The target is a papain cysteine protease protein from Bacteria; the binder is an antibody Fv with a heavy chain (HC) and a light chain (LC), each numbered sequentially from its first residue.

Target: MAQHLNQMKGCLASGYPFIIGFAVYESFESKKVAETGHAPMPAHAEKMLGGHCVLVVGYDDAHQRFILRNSWGVAWGMEGYFTLPYGYLMDPNLSSDFWTIRLVAA

Starting binder: VH: QVQLVQSGAEVKETGESLNISCKVSGNSDSISITSWVRQMPGNGLEWMGRILPGISVTNYRPSFQGHVTISADKSTSTAYLQWRSLKASDTAMYYCARREYSYDDDDDEPLLKMIWGQGTMVTVSS VL: EIVMTQSPLTLPVTPGAPASISCRSSQSLVAGNGVIGLDWYLQKPGQSPQLLIYLLSNRASGVPDRFSGSGSGTDFTLKISRVEAEDVGVYYCMQRFEAPDFGQGTRLEIK

The predicted pose of the binder on its target:
Amino acid sequence: MAQHLNQMKGCLASGYPFIIGFAVYESFESKKVAETGHAPMPAHAEKMLGGHCVLVVGYDDAHQRFILRNSWGVAWGMEGYFTLPYGYLMDPNLSSDFWTIRLVAA
Amino acid sequence: QVQLVQSGAEVKETGESLNISCKVSGNSDSISITSWVRQMPGNGLEWMGRILPGISVTNYRPSFQGHVTISADKSTSTAYLQWRSLKASDTAMYYCARREYSYDDDDDEPLLKMIWGQGTMVTVSS
Amino acid sequence: EIVMTQSPLTLPVTPGAPASISCRSSQSLVAGNGVIGLDWYLQKPGQSPQLLIYLLSNRASGVPDRFSGSGSGTDFTLKISRVEAEDVGVYYCMQRFEAPDFGQGTRLEIK
């Protein structure tokens, strides 16, 4: 767990964003998340609504959250960005398909 | 009590460089976005660009792209607006504005807070 | 570029009377998830701007409930139910897309 977290943070600190798929639950589509961009861990009884593919671009250690870019426009969230708790990306039931963006034209 | 304190007024000549600053003071532990807004004398507000310091992403209005640089120093909680070569049309008031996004609603505080600096007057003579 | 057109440009009001400011956008401000990206700002004389309303109808911190925002699509309205002397200043609408655009401003004056 801690080694995976440090590897993700190390990748971001080196300037390499990465793609994830994450499980979208009811709380993610709340008005509060649309206004602030801060998504909670899903509560025990929430229904899963589907999967969503997003770019992880940074982290905030003070609040233990990753920073991600959404594709739902700049009026959503934090001018198009949002945050997930570290636990969201460390739980294989909530996130998967981690993929670094290394542009071949680099 | 979070406040934005901008650097003082500037009187410059065309072709000179300039760096003005916007420092966050007080307690803030929320993720934020800092924007720069220009107000030319007698005119309305014009968004110039923004920075998200946690990820070092900047976006500019196309008309300012290449003319100004927006940056931030996380260790001093300071954002900057920089010109390499000033024009007379750069004479204006410049505001920084910080948008904070609350993580927690345990208090009766609003989820979104927005704070403006006091402004920096820049006068450029030719 | 989204053109933001406000009316009226000058609005003289008697204290205690209601006021209404119109803002029209050249394109829809409805984002793909239904969020409406329209904010309102007030710049009081000699002061920095301050946020009044965000995302169509949400009041910012410290904004009295006499201020309300509404609208749909491309037509938006800021209402003040009872104008007070402290409400004097220039009101701006702003669209919240990649390069935000402000309206030209509405100067509210007490008669």

Nothing here is measured in a laboratory: the structures are computed, and each effect is called from a structure prediction model's own assessment of the interface.

The first variant carries two substitutions, HC Ser102Asp in CDR-H3 and LC Arg96Met in CDR-L3, and is predicted to weaken binding by a wide margin. In the template, HC Ser102 lies at the edge of target Thr36 and His38, while LC Arg96 lightly touches target Val74, Ala75 and Gly77. The variant's modelled pose is too uncertain for its new contacts to be read, so the loss cannot be assigned to either substitution. The template is unchanged.

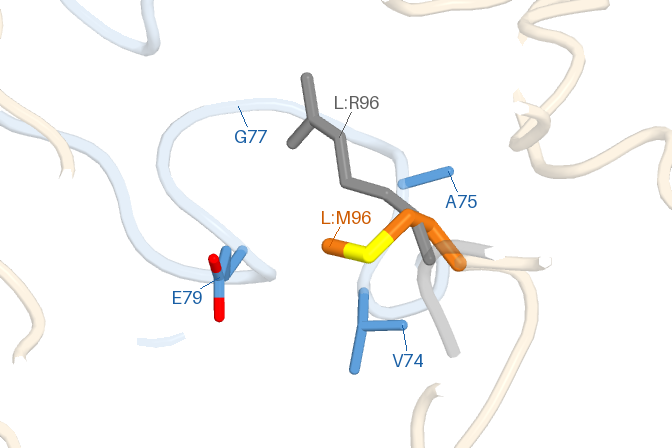
LC Arg96Met in close-up, with the old side chain in gray, the new one in orange and target residues Val74, Ala75, Gly77 and Glu79 in blue. In every panel, a dashed line is a polar contact in that particular model; a bond that most other predictions lack is treated as absent in the text.

The next variant combines HC Asp29Asn in CDR-H1 with LC Val35Met in CDR-L1, and its predicted binding is essentially unchanged. HC residue 29 keeps its hydrogen bond to target His63, which comes from the binder's backbone and so does not require the aspartate side chain. LC Met35 exchanges the valine's contact with target Ala75 for contacts with Ala34 and Trp76, while LC Asn58 loses its hydrogen bond to target Glu35. Gains and losses probably offset one another. The template stays as it is.

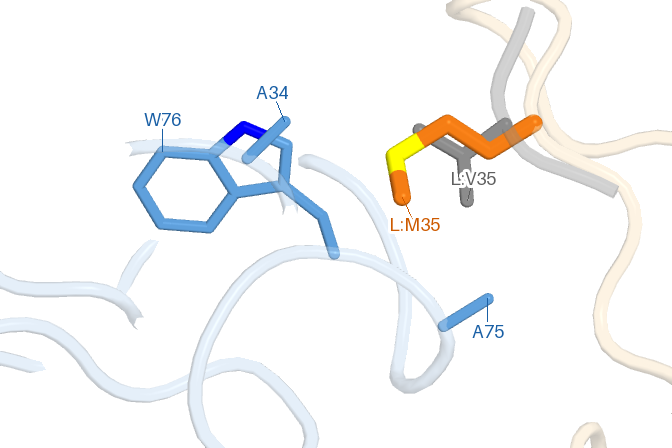
LC Val35Met in close-up, with target residues Ala34, Ala75 and Trp76.

LC Gly37Thr, a single substitution in CDR-L1, leaves predicted binding about level with the template. Glycine only grazes target Ala75; the larger threonine makes a fuller contact with it. In the same model, however, LC Val35 gives up its own contact with Ala75, and LC Asn58 loses its hydrogen bond to target Glu35. The new contact seems to replace an old one rather than add to it, and the substitution is not carried forward.

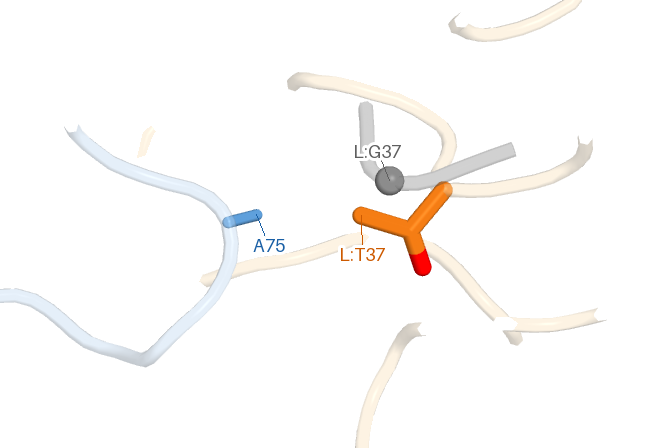
LC Gly37Thr in close-up, with target residue Ala75.

HC Ile33Glu in CDR-H1 and HC Leu111Ile in CDR-H3 are tested together, and the pair is predicted to diminish binding severely. In the template, HC Ile33 lies against target Met78 and Glu79, and HC Leu111 against target Lys32 and Thr36. No reliable pose emerges for the variant. An acid placed beside target Glu79 would be expected to meet like charge, which may contribute, but the share owed to HC Leu111Ile remains unknown. The template is retained.

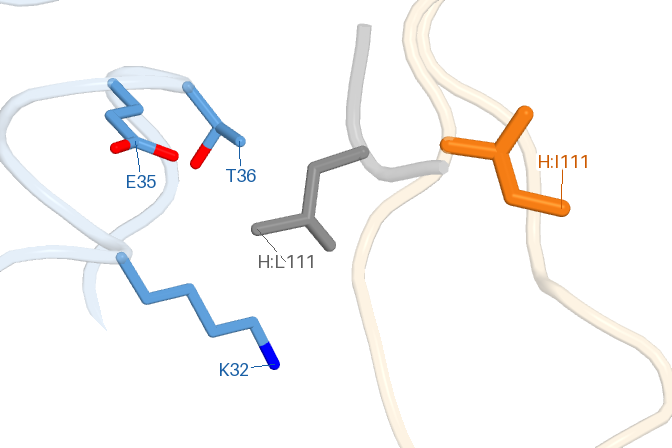
HC Leu111Ile in close-up, the variant laid onto the earlier design's pose, with target residues Lys32, Glu35 and Thr36.

LC Gly37Met returns to the CDR-L1 position where threonine was tried, and predicted binding again barely moves. Methionine gains contact with target Ala75, but LC Val35 loses its contact with that residue, and LC Asn58 loses its hydrogen bonds to both Lys31 and Glu35 of the target. As with threonine, a larger side chain here appears to compete for a surface that is already covered. The template is kept.

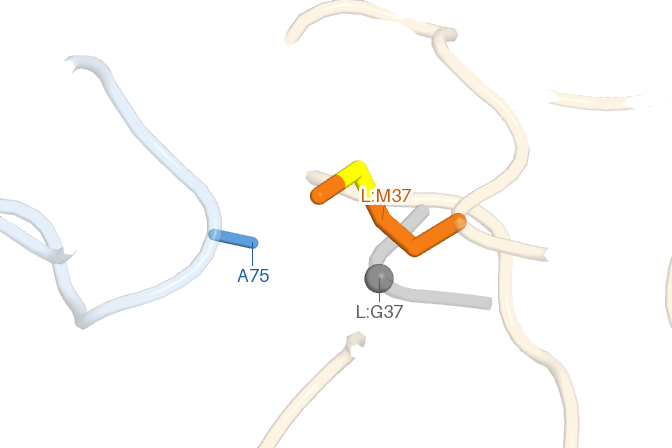
LC Gly37Met in close-up, with target residue Ala75.

HC Gly54Arg in CDR-H2 and LC Asn33Phe in CDR-L1 enter together, and the variant is predicted to strengthen binding. HC Gly54 has no lasting contact with the target, whereas HC Arg54 forms a salt bridge with target Asp60 and lies along Ile67. LC Asn33 sits against target Trp76; LC Phe33 instead contacts Glu29 and Trp72. Opposite charge at HC 54 is a plausible source of the gain, but the aromatic change may contribute too, and this variant does not separate them. Both substitutions pass into the template.

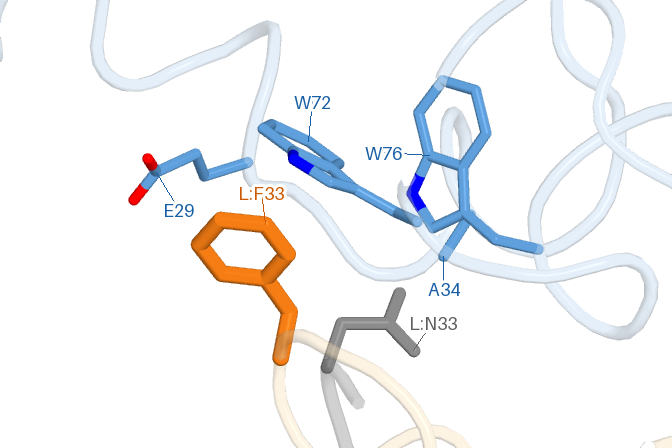
LC Asn33Phe in close-up, with target residues Glu29, Ala34, Trp72 and Trp76.

HC Asp105Glu in CDR-H3 is paired with LC Phe33Pro in CDR-L1, and the combination is predicted to weaken binding. HC Asp105 forms a salt bridge with target Lys32, which the longer glutamate does not keep in the model. LC Pro33 loses the phenylalanine's contacts with target Glu29 and Trp72, and LC Val35 no longer touches Ala75. Loss of the charge pair and loss of the aromatic contact could each matter; the paired test cannot rank them. The template is not altered.

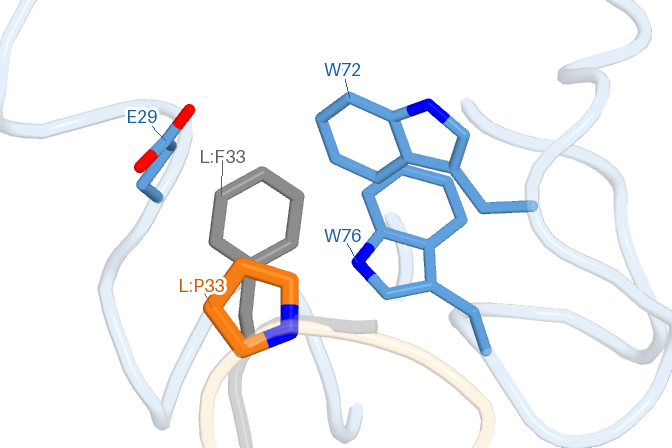
LC Phe33Pro in close-up, with target residues Glu29, Trp72 and Trp76.

With HC Ile33Trp in CDR-H1 and LC Asn58Arg in CDR-L2, predicted binding holds at the template's level. HC Trp33 keeps the contact with target Glu79 and adds Tyr81. LC Arg58 gains a salt bridge with target Glu35 but lies close to Lys31, whose charge it shares, and the asparagine's hydrogen bond to Lys31 is gone. Elsewhere, HC Arg99 and HC Tyr101 gain polar contacts with Glu79, while HC Tyr101 loses its contact with His38. The like charge near Lys31 may offset part of the gain. Neither substitution is adopted.

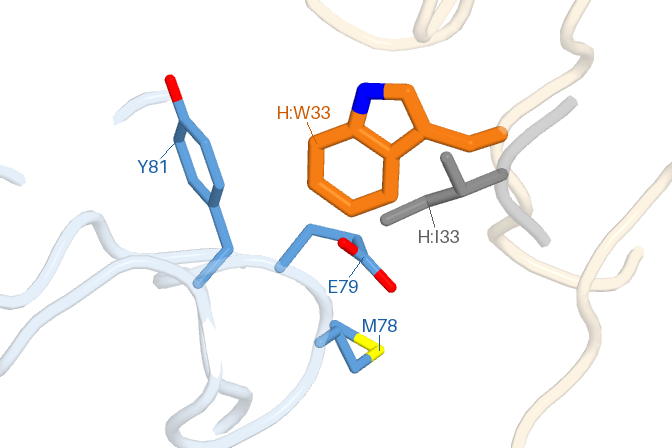
HC Ile33Trp in close-up, with target residues Met78, Glu79 and Tyr81.

HC Ser102Glu, tested alone in CDR-H3, is predicted to diminish binding. The serine's slight contact with target His38 disappears, and the larger changes are at other positions: HC Tyr103 loses its hydrogen bond to Asp60, HC Asp105 its salt bridge with Lys32, and LC Asn58 its hydrogen bond to Lys31. A new contact between LC Val35 and target Ala34 does not compensate. The larger, charged side chain probably disturbs the way CDR-H3 settles. The template keeps serine.

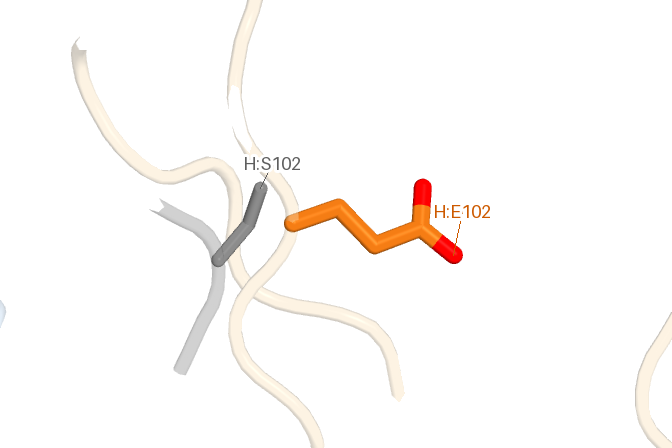
HC Ser102Glu in close-up, with no target residue close enough to be drawn.

HC Ile31Asn and HC Ile33Leu, both in CDR-H1, together are predicted to weaken binding. HC Asn31 gains a hydrogen bond to target Asp60 but gives up contact with Ile67 and Met78; HC Leu33 stays against Glu79. HC Tyr103 loses its hydrogen bond to Asp60, and HC Asp29 now lies near that same acid. New contacts from HC Arg99 to Glu79 and from HC Leu111 to Glu35 do not rescue the variant. Replacing a greasy residue with a polar one beside Ile67 and Met78 is a likely cost, though the two substitutions are not separated. The template is unchanged.

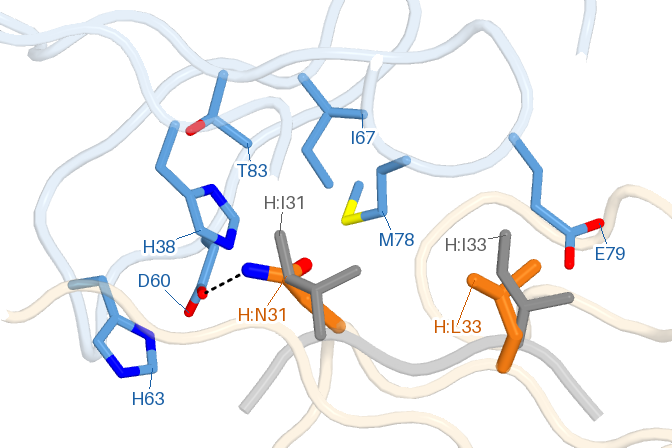
HC Ile31Asn and HC Ile33Leu in close-up, with target residues His38, Asp60, His63, Ile67, Met78, Glu79 and Thr83.

LC Gly32Tyr in CDR-L1 and LC Tyr54Phe in the framework together make almost no difference to predicted binding. LC Tyr32 gains a fuller contact with target Trp72, where glycine only skims Trp72 and Trp76. LC Phe54 loses the tyrosine's contact with target Glu35, and the backbone of HC Ser102 gains a hydrogen bond to His38. The added aromatic contact may be balanced by the loss at Glu35. The template stands.

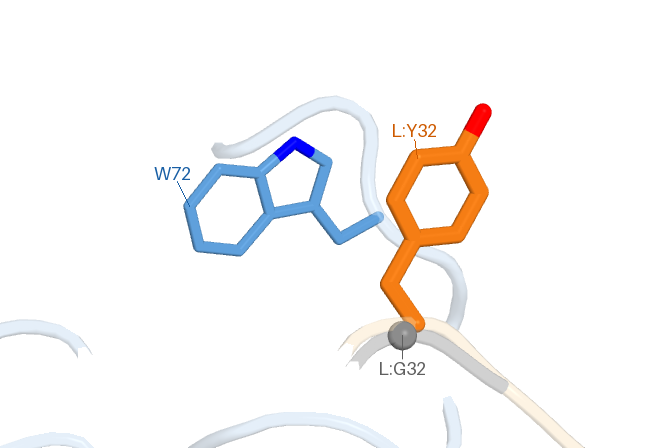
LC Gly32Tyr in close-up, with target residue Trp72.

LC Phe33Arg, a single substitution in CDR-L1, is predicted to boost binding. The phenylalanine contacts target Glu29 and Trp72; the arginine keeps the contact with Trp72 and forms a salt bridge with Glu29. LC Tyr54 also gains a hydrogen bond to target Glu35. Pairing a positive side chain with Glu29 while still covering the tryptophan is the likely advantage. LC Arg33 joins the template.

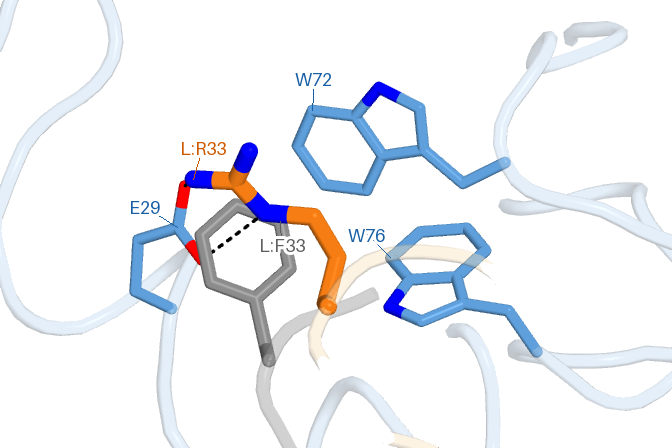
LC Phe33Arg in close-up, with target residues Glu29, Trp72 and Trp76.

HC Asp104Ser and HC Leu112Ile, both in CDR-H3, are predicted to strengthen binding as a pair. HC Asp104 only brushes target Lys32, whereas HC Ser104 forms a hydrogen bond to it through the binder's backbone. HC Leu112 has no lasting contact, and HC Ile112 makes only a marginal one with Glu35. These small changes do not fully explain the gain, nor do they show which substitution matters more. Both are carried forward.

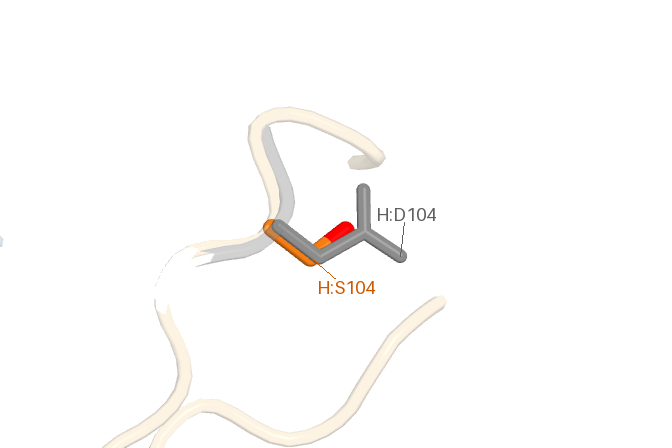
HC Asp104Ser in close-up, with no target residue close enough to be drawn.

HC Tyr103Ser, alone in CDR-H3, is predicted to weaken binding. The tyrosine spans target His38, His63 and Arg65 and hydrogen-bonds to Asp60; the serine retains only His63. HC Tyr101 also loses its backbone hydrogen bond to His38. Serine is probably too small to replace the broad aromatic contact. The template keeps tyrosine.

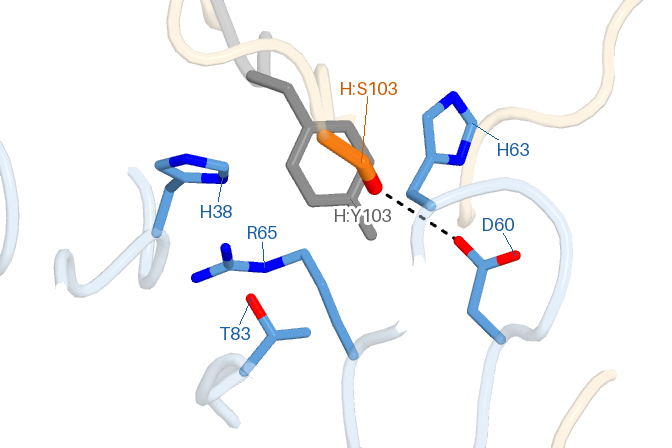
HC Tyr103Ser in close-up, with target residues His38, Asp60, His63, Arg65 and Thr83.

The best design is therefore the template carrying HC Gly54Arg, HC Asp104Ser, HC Leu112Ile and LC Asn33Arg. Its binding is predicted to be far stronger than that of the starting binder.

Best design: VH: QVQLVQSGAEVKETGESLNISCKVSGNSDSISITSWVRQMPGNGLEWMGRILPRISVTNYRPSFQGHVTISADKSTSTAYLQWRSLKASDTAMYYCARREYSYSDDDDEPLIKMIWGQGTMVTVSS VL: EIVMTQSPLTLPVTPGAPASISCRSSQSLVAGRGVIGLDWYLQKPGQSPQLLIYLLSNRASGVPDRFSGSGSGTDFTLKISRVEAEDVGVYYCMQRFEAPDFGQGTRLEIK

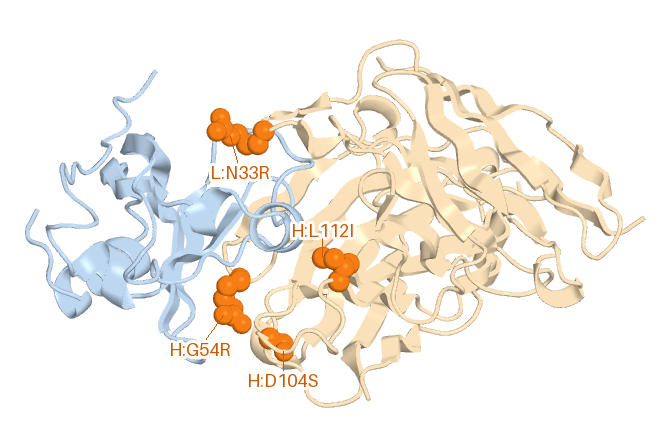
The whole complex, with the target in pale blue, the binder in pale orange and the side chains that differ from the starting binder as orange spheres.

For this target, the predictions favor a binder that matches charge around a greasy and aromatic center. LC 33 is the clearest case: arginine, which pairs with Glu29 and covers Trp72, is favored over phenylalanine. HC 103 favors a large aromatic side chain that can also hydrogen-bond to Asp60. HC Arg54, opposite Asp60, belongs to a favorable pair, so its own share is uncertain. HC Asp105, opposite Lys32, looks worth keeping, although its replacement was tested only alongside another change. At HC 31, a greasy side chain facing Ile67 and Met78 appears preferable to asparagine, with the same reservation. HC 33 seems to accept tryptophan, while glutamate near Glu79 is a doubtful choice. The predictions advise against an acid at HC 102: glutamate is unfavorable alone, and aspartate appears in an unfavorable pair. Enlarging LC 37 brings no predicted benefit, since contact gained with Ala75 is accompanied by contact lost nearby.